Researcher: A tryptophan on an exposed loop marks this site, on a protein with an HNH endonuclease signature motif. The target sequence is: MRHAEDILAKHDGPRRTRTLLLRRALSEIGVPERCDMCGTPPEWNGKPMTLEIDHVNGDWSDDRRENLRLLCPNCHAITSTWCRGGSRSREAA

The starting minibinder is: NFDEHKKIEKKLLKLAKKLLKKAGKNPKLAKLFKIMNESFRQQFQDIIDEEDPDEDEEEEEYREARMANLLAMQADFIKKVKKKLKKQ

This is the structural model for those sequences.
């Protein structure tokens, strides 16, 4: 039996944790299913919309809960472009 | 399914390039449009790069659904920008 605490941790492996596994772990600990920036639920124009996982510090091996947030693709686009084109750590400050 | 999503992404990028040429008289909108479409392209590529030979059927279906979702939202963004350019 795998607990969310084992999944939502910092890893040293060479591969990313599978996105569905991370999403299940976040759901198990009660993280609301909505975009952390704009608040949109997982619905868009009457259709299902998939929220993406964003690693706040940019380290994909760091799956600690505090380093993860759920973003809709629009907010993810803003974050990934601005953070990667500018200073990732500065946004956290 | 994945191949179809990749074809659609290429079409959306072509449409975005055409629309970007027409956005020349609104440089702020043109800059935002370019940034957002490049970011959608990168998000789409990241999902492709997440492919794992050991992923099960459920993870594969989830990854495909994420690709479809990105395409729909990118298309909507292009449509919204096109509307703004018509109002100029």
């Amino acid at each position: 039996m795998r607990h969310a605490e084992d999944i939502l941790a910092k890893h040293d492996g060479p591969r990313r944790t599978r996105t569905l596994l991370l999403r299940r772990a976040l759901s198990e600990i009660g993280v609301p299913e909505r975009c952390d920036m704009c608040g949109t639920p997982p619905e868009w124009n009457g259709k299902p919309m998939t929220l993406e996982i964003d690693h706040v510090n940019g380290d994909w091996s760091d799956d600690r809960r505090e380093n993860l947030r759920l973003l809709c693709p629009n907010c993810h686009a803003i974050t990934s472009t601005w953070c990667r084109g500018g200073s990732r750590s500065r946004e956290a400050a | 399914n994945f191949d179809e999503h990749k074809k659609i992404e290429k079409k959306l990028l072509k449409l975005a390039k055409k629309l970007l040429k027409k956005a020349g008289k609104n440089p702020k909108l043109a800059k935002l449009f370019k940034i957002m479409n490049e970011s959608f392209r990168q998000q789409f590529q990241d999902i492709i790069d997440e492919e794992d030979p050991d992923e099960d059927e459920e993870e594969e279906e989830y990854r495909e659904a994420r690709m479809a979702n990105l395409l729909a939202m990118q298309a909507d963004f292009i449509k919204k920008v096109k509307k703004k350019l018509k109002k100029q």

Modeller: Every structure and outcome here is computed, with no binder made or measured. The binder's second helix lies along the target's Pro73 to Thr81, its third runs from target Leu20 past Thr50 to Trp44, and the acidic loop between them faces target Arg15 and Arg18.

Researcher: Is predicted binding up, down or flat after Q43T?

Modeller: Down. Gln43, in the binder's second helix, hydrogen-bonds to the target's His76 and Pro73 backbone. The shorter threonine loses both bonds and only grazes His76.

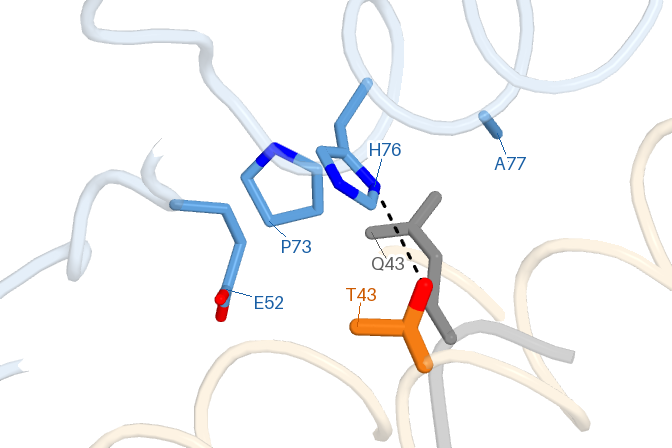
Q43T near target Pro73 and His76, with the old side chain gray, the new one orange and target residues blue. These views use one predicted model apiece and draw its polar contacts as dashes; the discussion ignores those that don't recur across predictions.

Researcher: Is D52K predicted to be favourable or unfavourable?

Modeller: Unfavourable. The binder's loop residue Asp52 forms salt bridges with target Arg15 and Arg18. Lysine loses both and brings positive charge to an already positive patch.

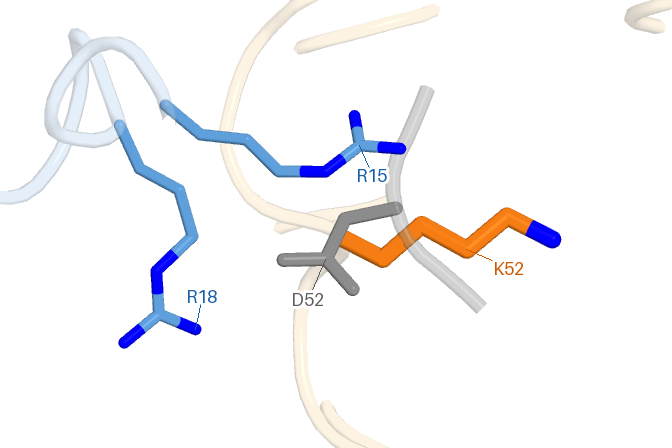
D52K with target Arg15 and Arg18.

Researcher: Do Q43H and N69R together make a better or worse predicted binder?

Modeller: A far worse one, with no reliable placement on the target. Asn69, in the binder's third helix, originally hydrogen-bonds to the target's Thr50 backbone. Arginine may be too large there, but either change could be responsible.

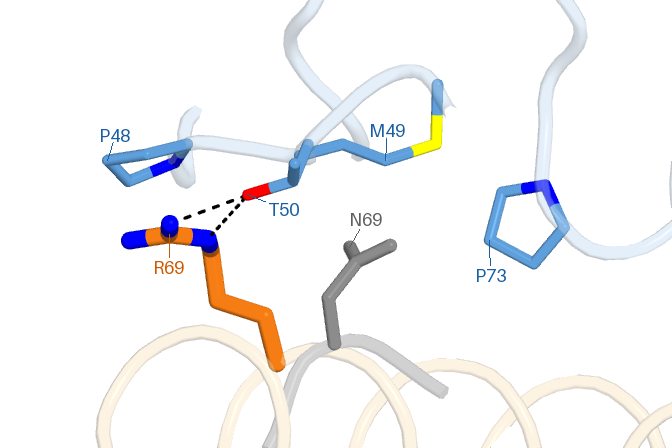
N69R near target Met49 and Thr50.

Researcher: Is E50D with A65D expected to outperform the starting design?

Modeller: No, it underperforms. Binder position 50 trades a hydrogen bond to target Thr19 for a salt bridge with Arg16, while position 65 still only brushes target Thr50. The binder's loop also loses bonds to target Arg18. Neither change can be blamed individually.

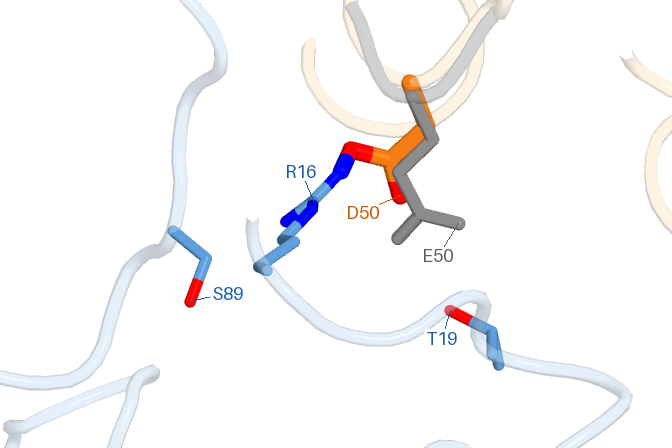
E50D with target Arg16 and Thr19.

Researcher: Say we combine Q43T and N69S. Predicted gain, loss or no real change?

Modeller: Gain, and this becomes the working design. Binder Ser69 keeps asparagine's contacts with target Met49 and Thr50, backbone hydrogen bond included, and Thr43 now hydrogen-bonds to target His76. Since Q43T alone does worse, the smaller serine may let the helices settle differently, though N69S never appears by itself.

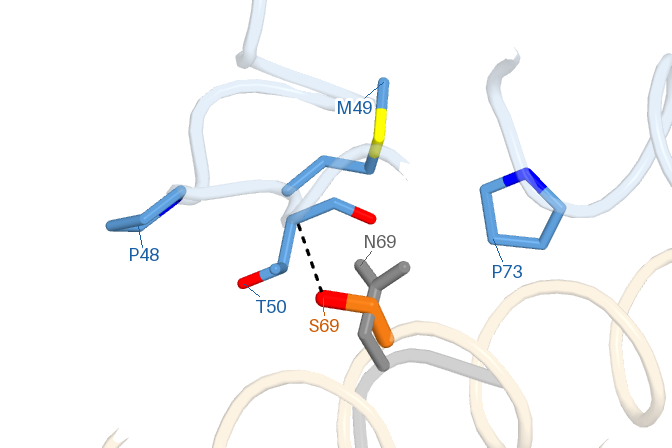
N69S near target Met49 and Thr50.

Researcher: Where does predicted binding go with S69N and M73T?

Modeller: It stays flat, so we keep neither. Binder Asn69 still hydrogen-bonds to target Thr50 but leaves Met49, and threonine at binder position 73 loses methionine's reach to target Trp44. New contacts with target Arg18 and Arg24 may compensate.

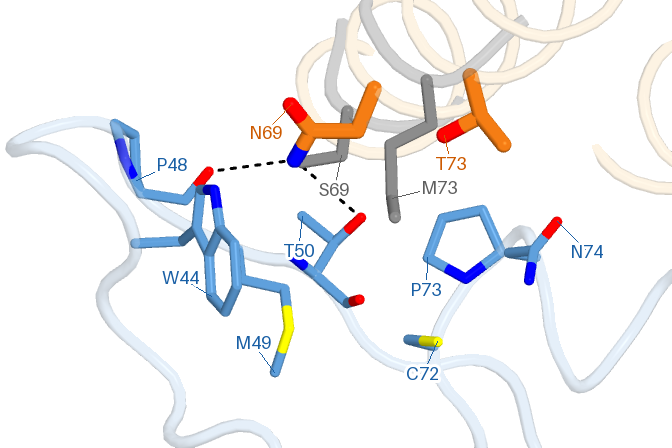
S69N and M73T with target Trp44, Met49, Thr50 and Pro73.

Researcher: Do the predictions favour Y62F with R66E?

Modeller: They are strongly unfavourable, and the binder has no dependable position. In its third helix, Tyr62 normally hydrogen-bonds to target Arg23, and Arg66 forms a salt bridge with target Glu52. The pair removes that hydroxyl and would set acid against acid.

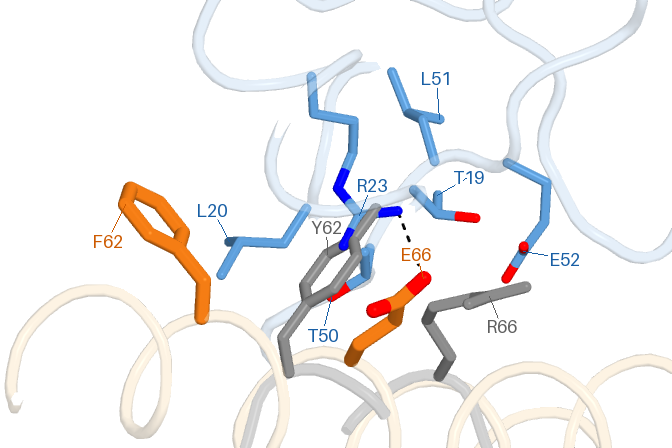
R66E and Y62F with target Arg23, Thr50 and Glu52.

Researcher: Does D52E give a better or worse predicted binder?

Modeller: Neither; it stays comparable and is set aside. Glutamate keeps the salt bridge to target Arg15, while binder Asp54 takes over the one to Arg18.

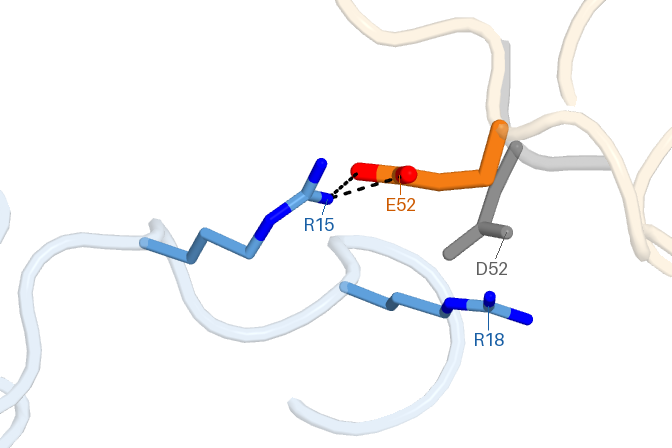
D52E with target Arg15 and Arg18.

Researcher: Is S39G predicted to outperform the working design?

Modeller: Yes, and it is carried forward. Ser39, in the binder's second helix, touches target Ala77 and hydrogen-bonds to Thr81. Glycine bonds to Thr81 through its backbone, and binder Ile35, Met36 and Glu38 gain contacts with target Trp82, Asn74 and Thr81 respectively. Removing the side chain probably lets the helices sit closer.

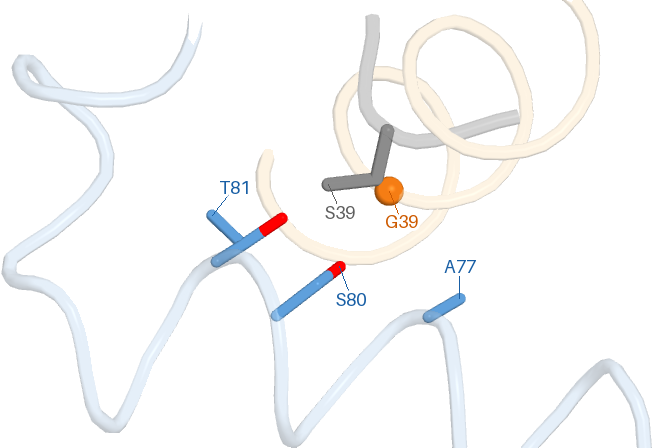
S39G with target Ala77, Ser80 and Thr81.

Researcher: Suppose we add M36K and D54E. Is a gain or loss expected?

Modeller: No real change, so both are dropped. Lysine at binder position 36 gives up methionine's contact with target Ala77, keeps Ile78 and adds a hydrogen bond to Asn74. Either acid at binder position 54 only skims target Arg18.

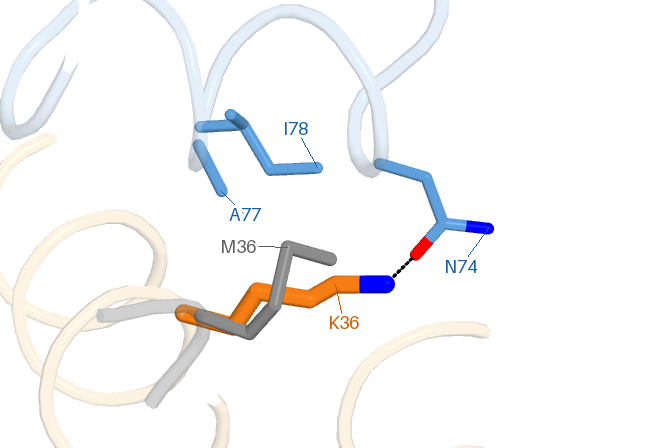
M36K with target Asn74, Ala77 and Ile78.

Researcher: Up, down or flat in the predictions for Y62F alone?

Modeller: Flat, and tyrosine stays. Both rings nestle among target Thr19, Leu20, Arg23 and Thr50, so the hydroxyl seems dispensable. That implicates R66E in the earlier pair, although the working design has since changed.

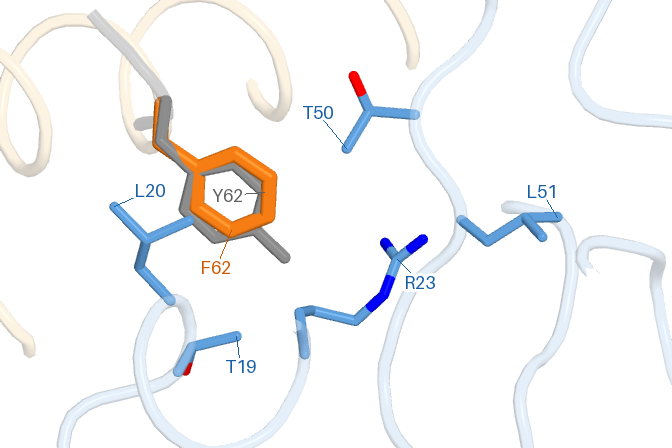
Y62F among target Thr19, Leu20, Arg23 and Thr50.

Researcher: Are G39S and Y62E together favourable or unfavourable, as modelled?

Modeller: Strongly unfavourable. Glutamate forms a salt bridge with target Arg24 but keeps only Leu20 of the ring's partners, and serine loses glycine's bond to target Thr81. The binder shifts, bringing its Arg66 near the like-charged target Arg23. Undoing the helpful glycine and removing the ring probably both contribute.

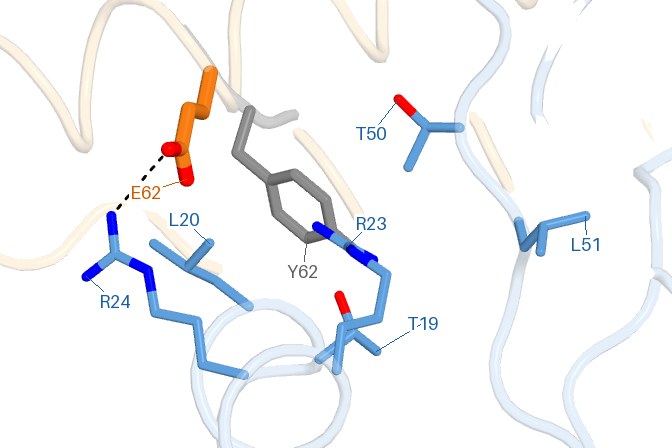
Y62E near target Leu20, Arg23 and Arg24.

Researcher: Should we expect a better or worse binder from A72L?

Modeller: A better one, which becomes the working design. Ala72, in the binder's third helix, touches target Trp44. Leucine reaches Lys47 as well, and binder Asp76 gains a hydrogen bond to Trp44. The larger hydrophobic side chain plausibly covers more of the exposed ring and the lysine's carbon chain.

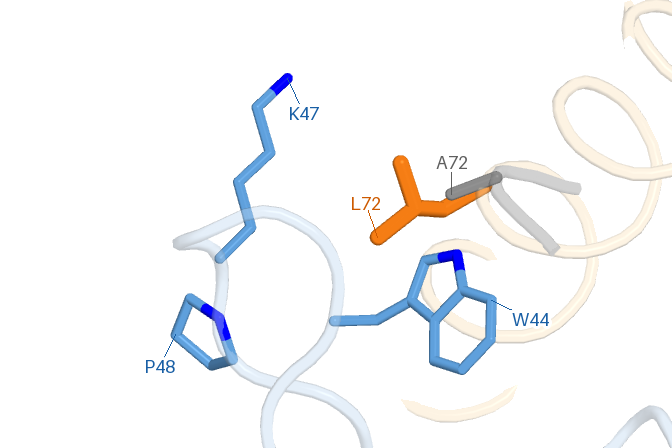
A72L with target Trp44, Lys47 and Pro48.

Researcher: Does L70V beat the working design in the predictions?

Modeller: No, they perform alike, and leucine stays. Valine in the binder's third helix rests against target Pro73, which leucine hardly reaches, but the extra contact brings no evident benefit.

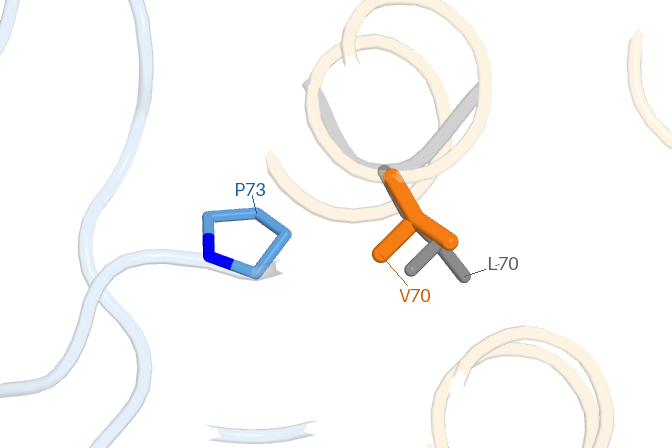
L70V beside target Pro73.

Researcher: Say we put D52E into this working design. Predicted gain or loss?

Modeller: No real change, so aspartate stays. Glutamate loses both salt bridges this time, but still touches target Arg18, which binder Asp54 again pairs with. Neighbouring acids seem able to share the job.

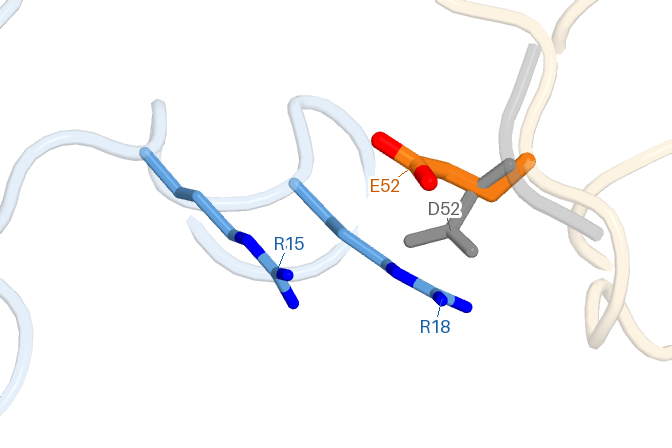
D52E with target Arg15 and Arg18.

Researcher: Does predicted binding rise, fall or stay flat with E64Q?

Modeller: It stays flat, and glutamate remains. Neither side chain at this position in the binder's third helix makes lasting contact with the target.

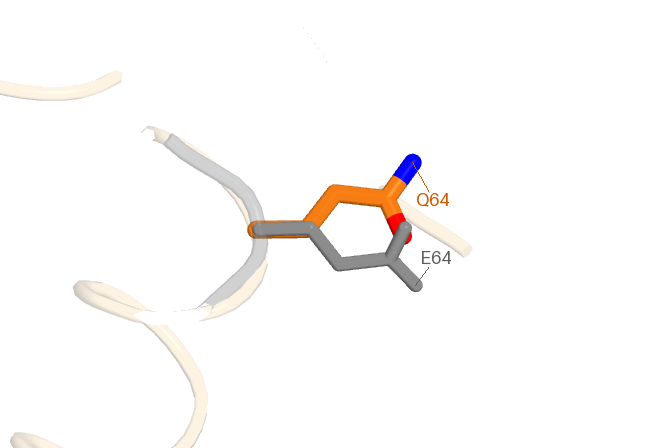
E64Q, with no target residue close enough to be drawn.

Researcher: Which design is best overall?

Modeller: The one carrying S39G, Q43T, N69S and A72L, predicted to bind far better than the start. Its sequence is: NFDEHKKIEKKLLKLAKKLLKKAGKNPKLAKLFKIMNEGFRQTFQDIIDEEDPDEDEEEEEYREARMASLLLMQADFIKKVKKKLKKQ

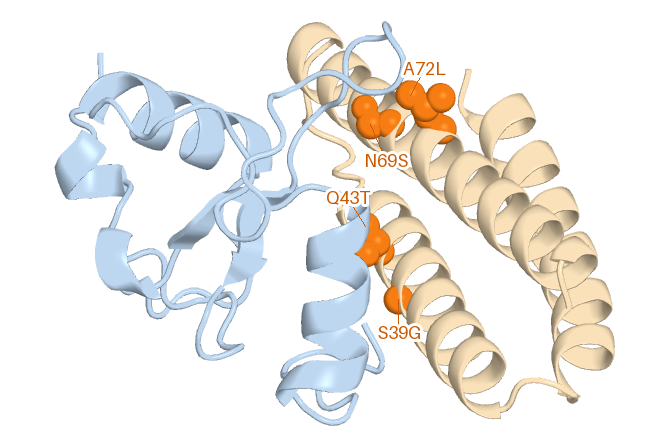
The final complex, with the target pale blue, the binder pale orange and side chains that differ from the start as orange spheres.

Researcher: What does this target want from a binder?

Modeller: The predictions favour glycine at binder position 39, close against target Thr81, and leucine at 72, covering target Trp44 and Lys47. Threonine at 43 and serine at 69 work as a pair, hydrogen-bonding to target His76 and the Thr50 backbone. Position 62 appears to want an aromatic ring, 66 a positive charge facing target Glu52, and the binder's loop acids facing target Arg15 and Arg18.

They disfavour lysine at binder position 52 and Q43T without its partner. Acids at 62 or 66, and histidine at 43 or arginine at 69, also look risky, though that evidence comes only from paired changes.